# Mutating a Nanobody Against a Bacterial TetR Family Regulator

The target was a bacterial TetR family transcriptional regulator.

Target sequence: MTDKPYHHGNLRTELIEAGIDILNTEGLKGFSLRKVAAKCGVSHTAPYSHFRDIDALIMAMSEHVTNQFVESLSLFETGKANEEDAVLIIGKAYINFFKEHPPYFQFLFYHSGININLDKEDSQDYPPFAIFQKTAFDMFEKKGYKRESFPERLASLWSVVHGIVALLTNPNIKYSGDWQKVFQNIIK

Starting nanobody, numbered sequentially along its chain: QVQLQESGGGVVGPGGSLRLACAFSGRIELILAVAWFRQTPGEERDFVAAIGLLSGKISYGDFVEGRFTITRDNAKNTVNLQMNFLKPEDTADYYCAAAILEPYYGIKLYWGQGTQVTVSS

A model of the two together, with the target as the first chain:
Amino acid sequence: MTDKPYHHGNLRTELIEAGIDILNTEGLKGFSLRKVAAKCGVSHTAPYSHFRDIDALIMAMSEHVTNQFVESLSLFETGKANEEDAVLIIGKAYINFFKEHPPYFQFLFYHSGININLDKEDSQDYPPFAIFQKTAFDMFEKKGYKRESFPERLASLWSVVHGIVALLTNPNIKYSGDWQKVFQNIIK
Amino acid sequence: QVQLQESGGGVVGPGGSLRLACAFSGRIELILAVAWFRQTPGEERDFVAAIGLLSGKISYGDFVEGRFTITRDNAKNTVNLQMNFLKPEDTADYYCAAAILEPYYGIKLYWGQGTQVTVSS
Repeated sequence: MTDKPYHHGNLRTELIEAGIDILNTEGLKGFSLRKVAAKCGVSHTAPYSHFRDIDALIMAMSEHVTNQFVESLSLFETGKANEEDAVLIIGKAYINFFKEHPPYFQFLFYHSGININLDKEDSQDYPPFAIFQKTAFDMFEKKGYKRESFPERLASLWSVVHGIVALLTNPNIKYSGDWQKVFQNIIK
Repeated sequence: QVQLQESGGGVVGPGGSLRLACAFSGRIELILAVAWFRQTPGEERDFVAAIGLLSGKISYGDFVEGRFTITRDNAKNTVNLQMNFLKPEDTADYYCAAAILEPYYGIKLYWGQGTQVTVSS
């Protein structure tokens, strides 16, 4: 029993989670507020008290996943430990987040429409990547790497983390080991 | 702007227990996570525990070894640290911190004033 306290059967959150599952399973063509309501066991008018239309629900789904992702990254940042450890910690947080929420990976990267521009050095539109980038760049600076190499080094680091998550969330790929250990072995 | 106030520190014998509280106020909607750190004189702050305010997910520092428990009281906007089986090496100033996402600067910690814990032998 590792459940956090469930705060009074929040229908809005239930609709969001159901929406993610339905969008992943049926794609945009099969996605409707009616199906989301049915999955939650409520009347098909109930979602309209929370979401004006289907685009509002999809936006809320994206915000819900993104906010939890940002939170997960913040929980693993030590800030006080070794700067060298900061990249290991944030990469483990990335992996752990999608290990605990496999449907969020498919939704986020294939259905939500997020934009990540690896050529951009000064700002990112997607907050989890902005956090990842800043953490990596701070470490690269302390190691004395040339600034010209930062984008390629970031792309390399992200490839490792993102690739592991792509493998662990793919239902056609089985591995009983610890992906956190795999990550640690690769970057050491 | 976010305000943090720690309480519950004090003096206890080895093996004893203390409960620290961190009350947060102001723009609490900006807070991603609340964390506890500790610091002994002349050393850097050491991570103790954190709890995510959205998910309730918890992280502990390695030295905790199951002795401390972090919890949140949503109604009171407080985060508590129950410390059991205290050892003399747990003597430190304990600080509460709020993690907030700042645009273009990443995660930033905002600190309380601290509360002293002394485990006397």

Every structure and binding outcome here was predicted by computer, and none was measured.

## The CDR3 and CDR2 loops

The first trial made the nanobody mutations Y105→T and L109→T in CDR3. Y105 had grazed target K134, while L109 had no consistent partner. Computed binding fell sharply, so the starting design remained the template, the best design so far and the base for the next trial. The variant could not be placed reliably on the target, perhaps because the bulkier side chains had supported the loop's shape.

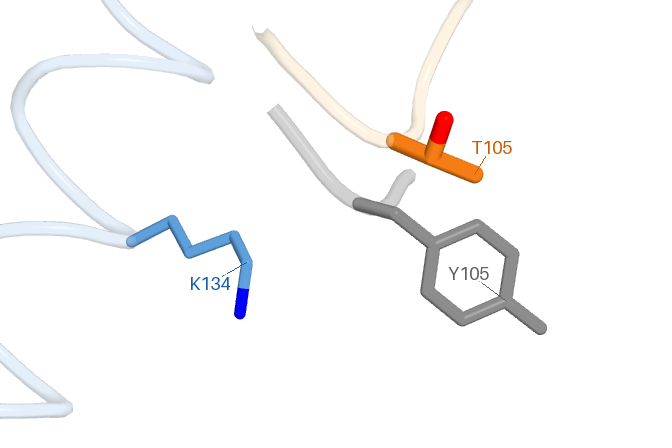
Y105→T near target K134, with the old side chain in gray, the new one in orange and the target in blue. Only one of the repeated predictions is pictured each time, with dashes for its possible hydrogen bonds; the description keeps to bonds found in a majority of the models.

Trial 2 paired L54→R in CDR2 with I107→V in CDR3. L54 had rested against target N67 and Q68 and made a backbone hydrogen bond to E71, while I107 lay against target S74 and I131. The predicted loss was large. No dependable pose emerged, but arginine may have fitted poorly against the helix, or valine may have left a gap.

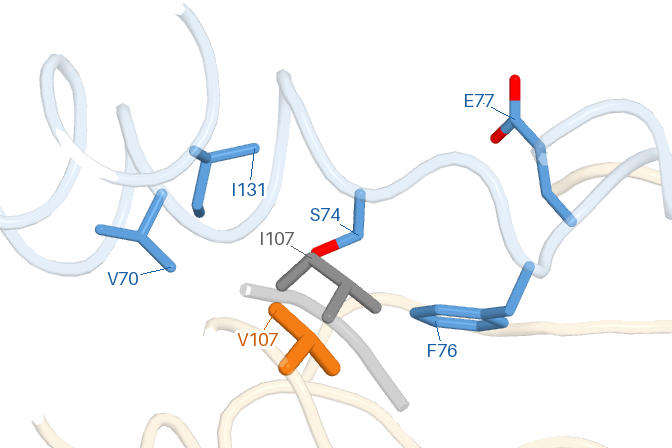
I107→V with target V70, S74, F76, E77 and I131.

Trial 3 put L53→I and K57→I into CDR2. The L53 backbone had hydrogen-bonded to target E71, and K57 had touched target L75 and formed a salt bridge with E100. Computed binding went far down, leaving the pose uncertain. Isoleucine cannot pair with a carboxylate, so removing the lysine was a plausible cost.

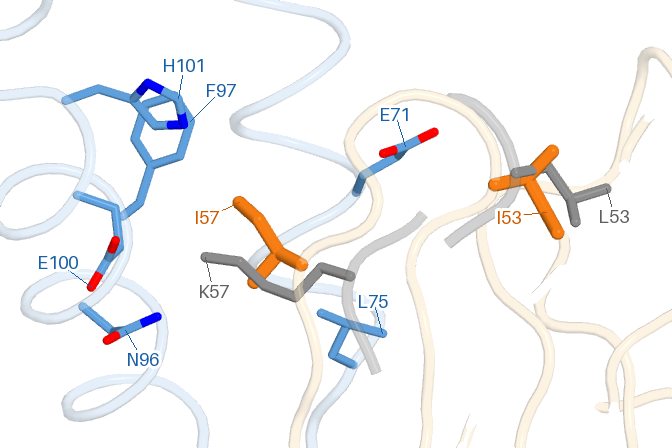
K57→I and L53→I with target E71, L75, N96, F97, E100 and H101.

In trial 4, L53→I came with Y105→H, changing the residues that had bonded to target E71 and brushed target K134, respectively. The result was a predicted loss. I53 kept the backbone bond, and H105 lightly touched target Q124. These small contact changes did not explain the decline.

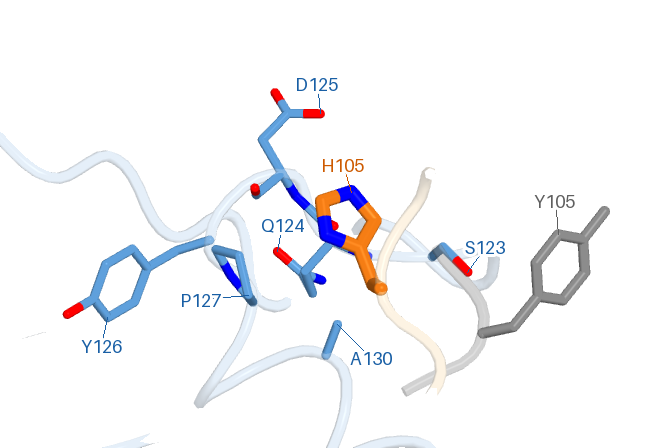
Y105→H near target S123 through P127 and A130, with the old binder laid onto the new pose.

Trial 5 combined S59→T in CDR2 with A99→Q in CDR3. S59 had made no lasting contact, and A99 had only just reached target S74. Computed binding dropped steeply. With no trustworthy pose to inspect, crowding by the longer glutamine was only a guess at the cause.

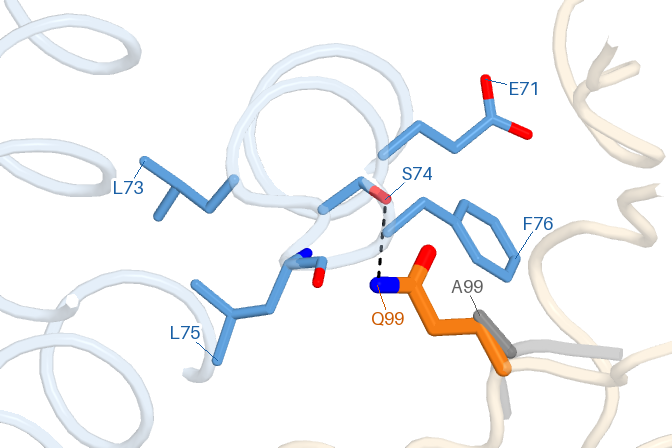
A99→Q with target E71, L73, S74, L75 and F76.

## CDR1 and CDR2 along the target's E71 helix

Trial 6 introduced L32→N in CDR1 and G52→K in CDR2. L32 had leaned on target V70 and S74, while G52 skimmed target E71 and L75. Computed binding went down.

In a shifted pose, K52 lay against target E71, hydrogen-bonded to the backbones of E71 and S74, and formed a salt bridge with E77. Binder A33, A35 and A50 met target F76. However, N32 only grazed target V70 and E71, and binder A33 and K57 left target L75. The new polar bonds apparently did not repay the disrupted packing.

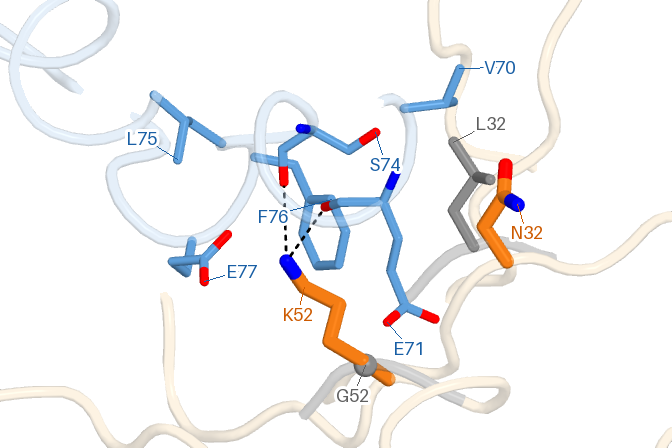
G52→K and L32→N with target V70, E71 and S74 through E77.

## CDR3 around target I131 and K134

Still working from the starting design, trial 7 made L30→S in CDR1 and Y104→D in CDR3. L30 had no regular partner, and Y104 had sat against target S123. Computed binding went up, and this variant became the template.

D104 formed a salt bridge with target K134, and binder Y105 settled onto target P127, A130 and I131, although binder A33 lost target L75. Since S30 made no steady contact either, the new charge pair was the likelier cause, though neither mutation was tested alone.

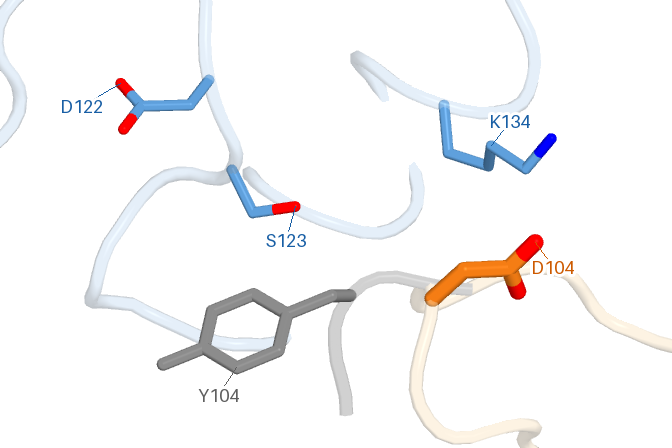
Y104→D with target D122, S123 and K134.

Trial 8 tried Y105→E and G106→L. In the new template, Y105 had covered target S123, P127, A130 and I131, and G106 had brushed target K134. A predicted loss followed. E105 kept target P127 and A130, and L106 pressed against K134, but binder D104 lost its salt bridge. The leucine may have displaced the aspartate from its partner.

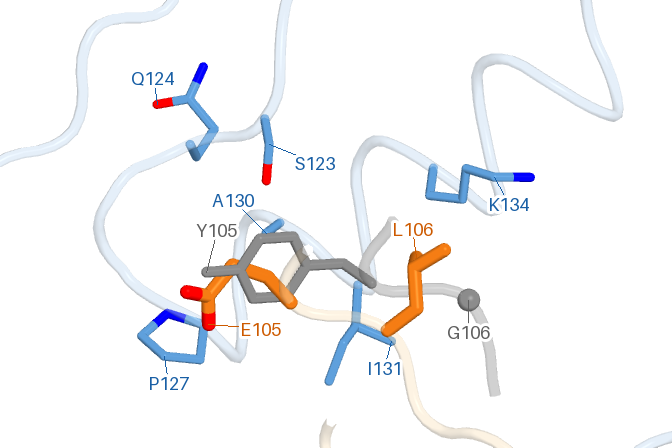
Y105→E and G106→L with target S123, Q124, P127, A130, I131 and K134.

Trial 9 made L101→I and D104→N, where L101 had contacted target I131 and D104 had paired with target K134. Computed binding fell a long way. Both new residues touched the same partners, and binder framework residue F47 gained target G79, but the salt bridge was gone. Asparagine resembles aspartate in size but is neutral, which suggested that charge mattered.

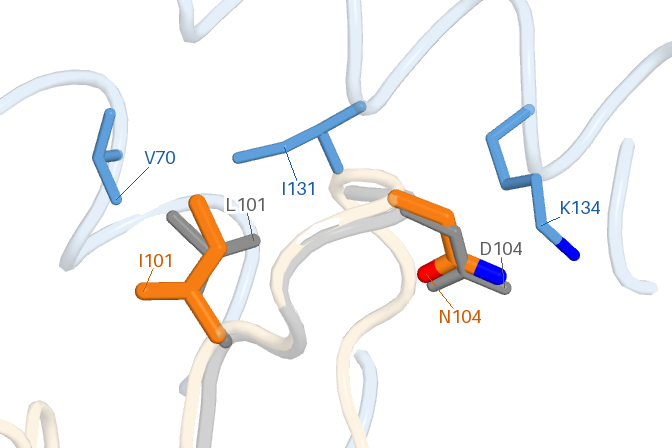
L101→I and D104→N with target V70, I131 and K134.

Trial 10 brought D104→E and G106→M to the residues that had bridged to and grazed target K134. This gave a predicted loss. E104 only skimmed target S123, and M106 found no stable partner. A negative charge alone seemed insufficient: glutamate may have been too long, or replacing glycine may have reshaped the loop.

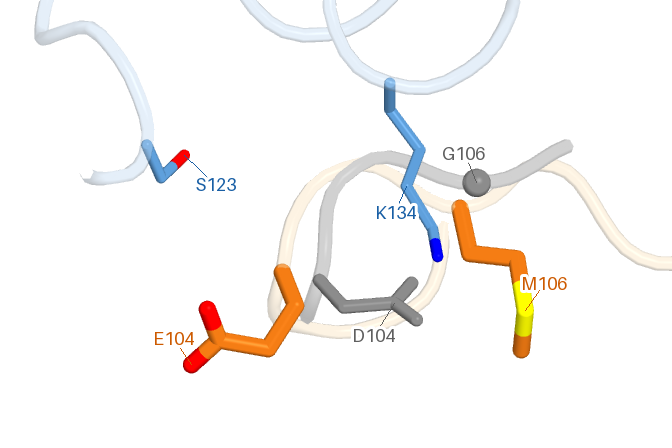
D104→E and G106→M with target S123 and K134.

Trial 11 combined Y105→G with L109→Y. Y105 had spanned target S123, P127, A130 and I131, and L109 in this template had rested on target F76. Computed binding was essentially unchanged, and the template was kept.

G105 made only glancing contacts, while Y109 hydrogen-bonded to the backbone of target S74. Binder L54 gained packing against target E71, but binder L32 and K57 lost target S74 and L75, respectively. Gains and losses may have cancelled, or the ring at 105 may have mattered little.

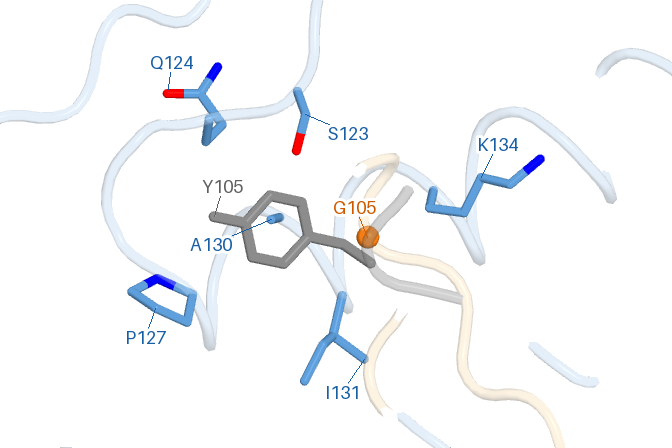
Y105→G with target S123, Q124, P127, A130, I131 and K134.

## The target surface from N67 to A81

Trial 12 shortened side chains with L54→G and L109→V. L54 had lain against target N67 and Q68 with its backbone bonded to E71, and L109 had touched target F76. Computed binding declined.

G54 kept only the backbone bond, and V109 scarcely reached target E77. Binder L53 lost its bond to target E71, and contact with target L75 passed from binder K57 to A33. The smaller residues probably left too little surface for packing.

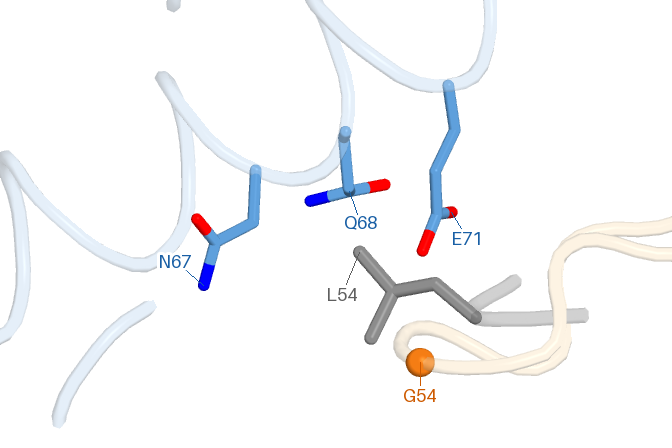
L54→G with target N67, Q68 and E71.

In trial 13, the mutations were L32→K and D104→W. L32 had sat on target V70 and S74, and D104 had held the bridge to target K134. The outcome was a predicted loss.

The pose moved, with K32 keeping the leucine's partners and W104 lying against target D122. Binder A33 and I107 gained target L75 and E77, respectively, but binder Y105 left target P127, A130 and I131. Losing that patch and the salt bridge likely outweighed the additions.

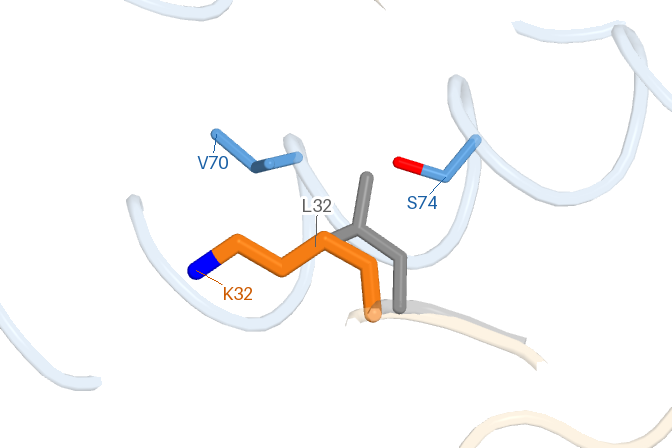
L32→K with target V70 and S74.

Trial 14 joined V34→I in CDR1 to L109→Y. V34 had lacked a steady contact, while L109 had leaned on target F76. A predicted gain made this variant the template.

In an altered pose, I34 grazed target F76, while Y109 hydrogen-bonded to the target S74 backbone and lay against S74, F76 and A81. Binder L54 gained packing with target E71 as binder L53 lost its bond there, and binder K57 traded target L75 for a hydrogen bond to H101. Tyrosine's broad ring and hydroxyl plausibly suited this partly polar surface, a benefit that Y105→G may have masked in trial 11.

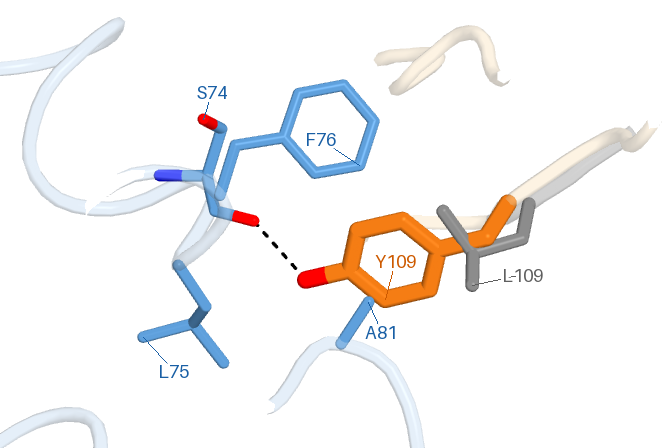
L109→Y with target S74, L75, F76 and A81.

Trial 15 made A33→V in CDR1 and S55→T in CDR2. A33 had by then been touching target F76, and S55 had hydrogen-bonded to target E71 through both backbone and side chain. Computed binding rose, and both mutations entered the template.

The pose shifted, and V33 met target S74 and L75. T55 kept serine's bonds and added packing against target Q68 and E71. Binder L53 regained its bond to target E71, binder L54 moved its packing from E71 to Q68, and binder F47 reached target T78. Binder F37 and K57 lost target G79 and H101, respectively. The added methyl groups probably filled space without sacrificing the hydroxyl at 55.

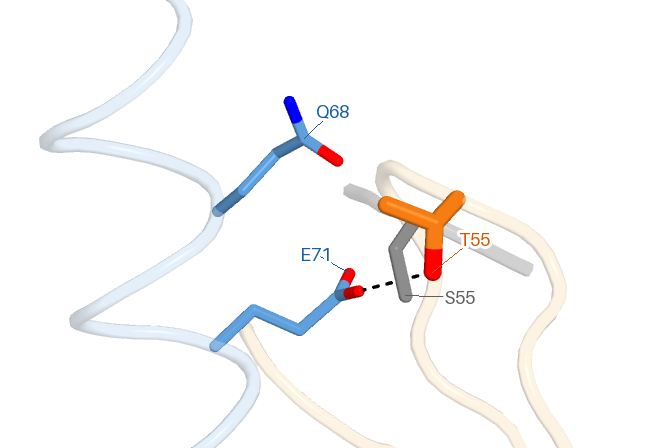
S55→T with target Q68 and E71, with the old binder laid onto the new pose.

Trial 16 placed G52→D and L53→G in CDR2. G52 had brushed target E71 and L75, and the L53 backbone had bonded to E71. The predicted loss was large, and the template stayed. No reliable pose was found, but aspartate may have repelled target E71, and glycine at 53 may have loosened the loop.

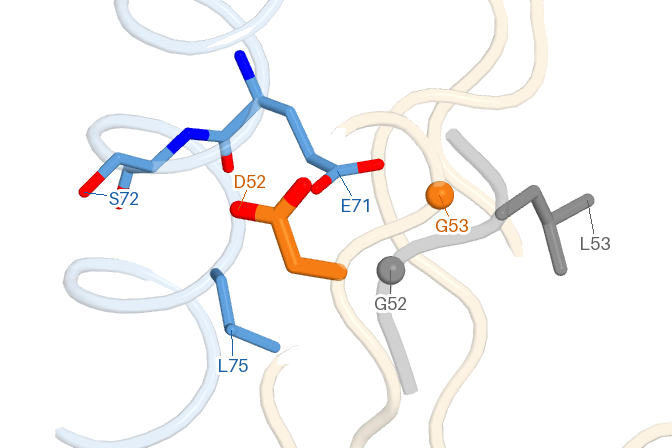
G52→D and L53→G with target E71, S72 and L75, with the variant laid onto the earlier design's pose.

## The whole interface

The best design came from trial 15 and carried L30→S, A33→V, V34→I, S55→T, Y104→D and L109→Y. It showed a large predicted gain over the start, with a confidently modelled interface.

Final sequence: QVQLQESGGGVVGPGGSLRLACAFSGRIESILVIAWFRQTPGEERDFVAAIGLLTGKISYGDFVEGRFTITRDNAKNTVNLQMNFLKPEDTADYYCAAAILEPDYGIKYYWGQGTQVTVSS

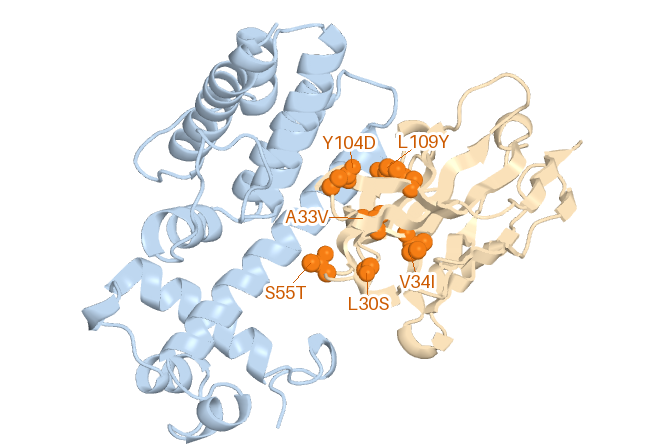
The final complex, with the target in pale blue, the binder in pale orange and side chains that differ from the start as orange spheres.

Because mutations came in pairs, the preferences at single positions remained inferences. In CDR2, the predictions favored backbone hydrogen bonds from positions 53 to 55 to target E71, with a hydroxyl-bearing threonine at 55. They also favored leucine at 54 against target N67 and Q68, and lysine at 57 opposite target E100. Nonpolar side chains at binder positions 32 and 33 covered target V70, S74 and L75.

In CDR3, the predictions favored a short acidic residue, aspartate, at 104 opposite target K134. Binder L101 and Y105 packed around target I131, and binder I107 against target S74. Tyrosine suited position 109, where it finally packed against and hydrogen-bonded to target T78, which binder F37 and F47 also touched.

The changes to avoid, according to the predictions, were those that broke either salt bridge, put charged or bulky residues in place of binder G52, G106 or A99, or swapped binder L32 and L54 for polar or tiny residues.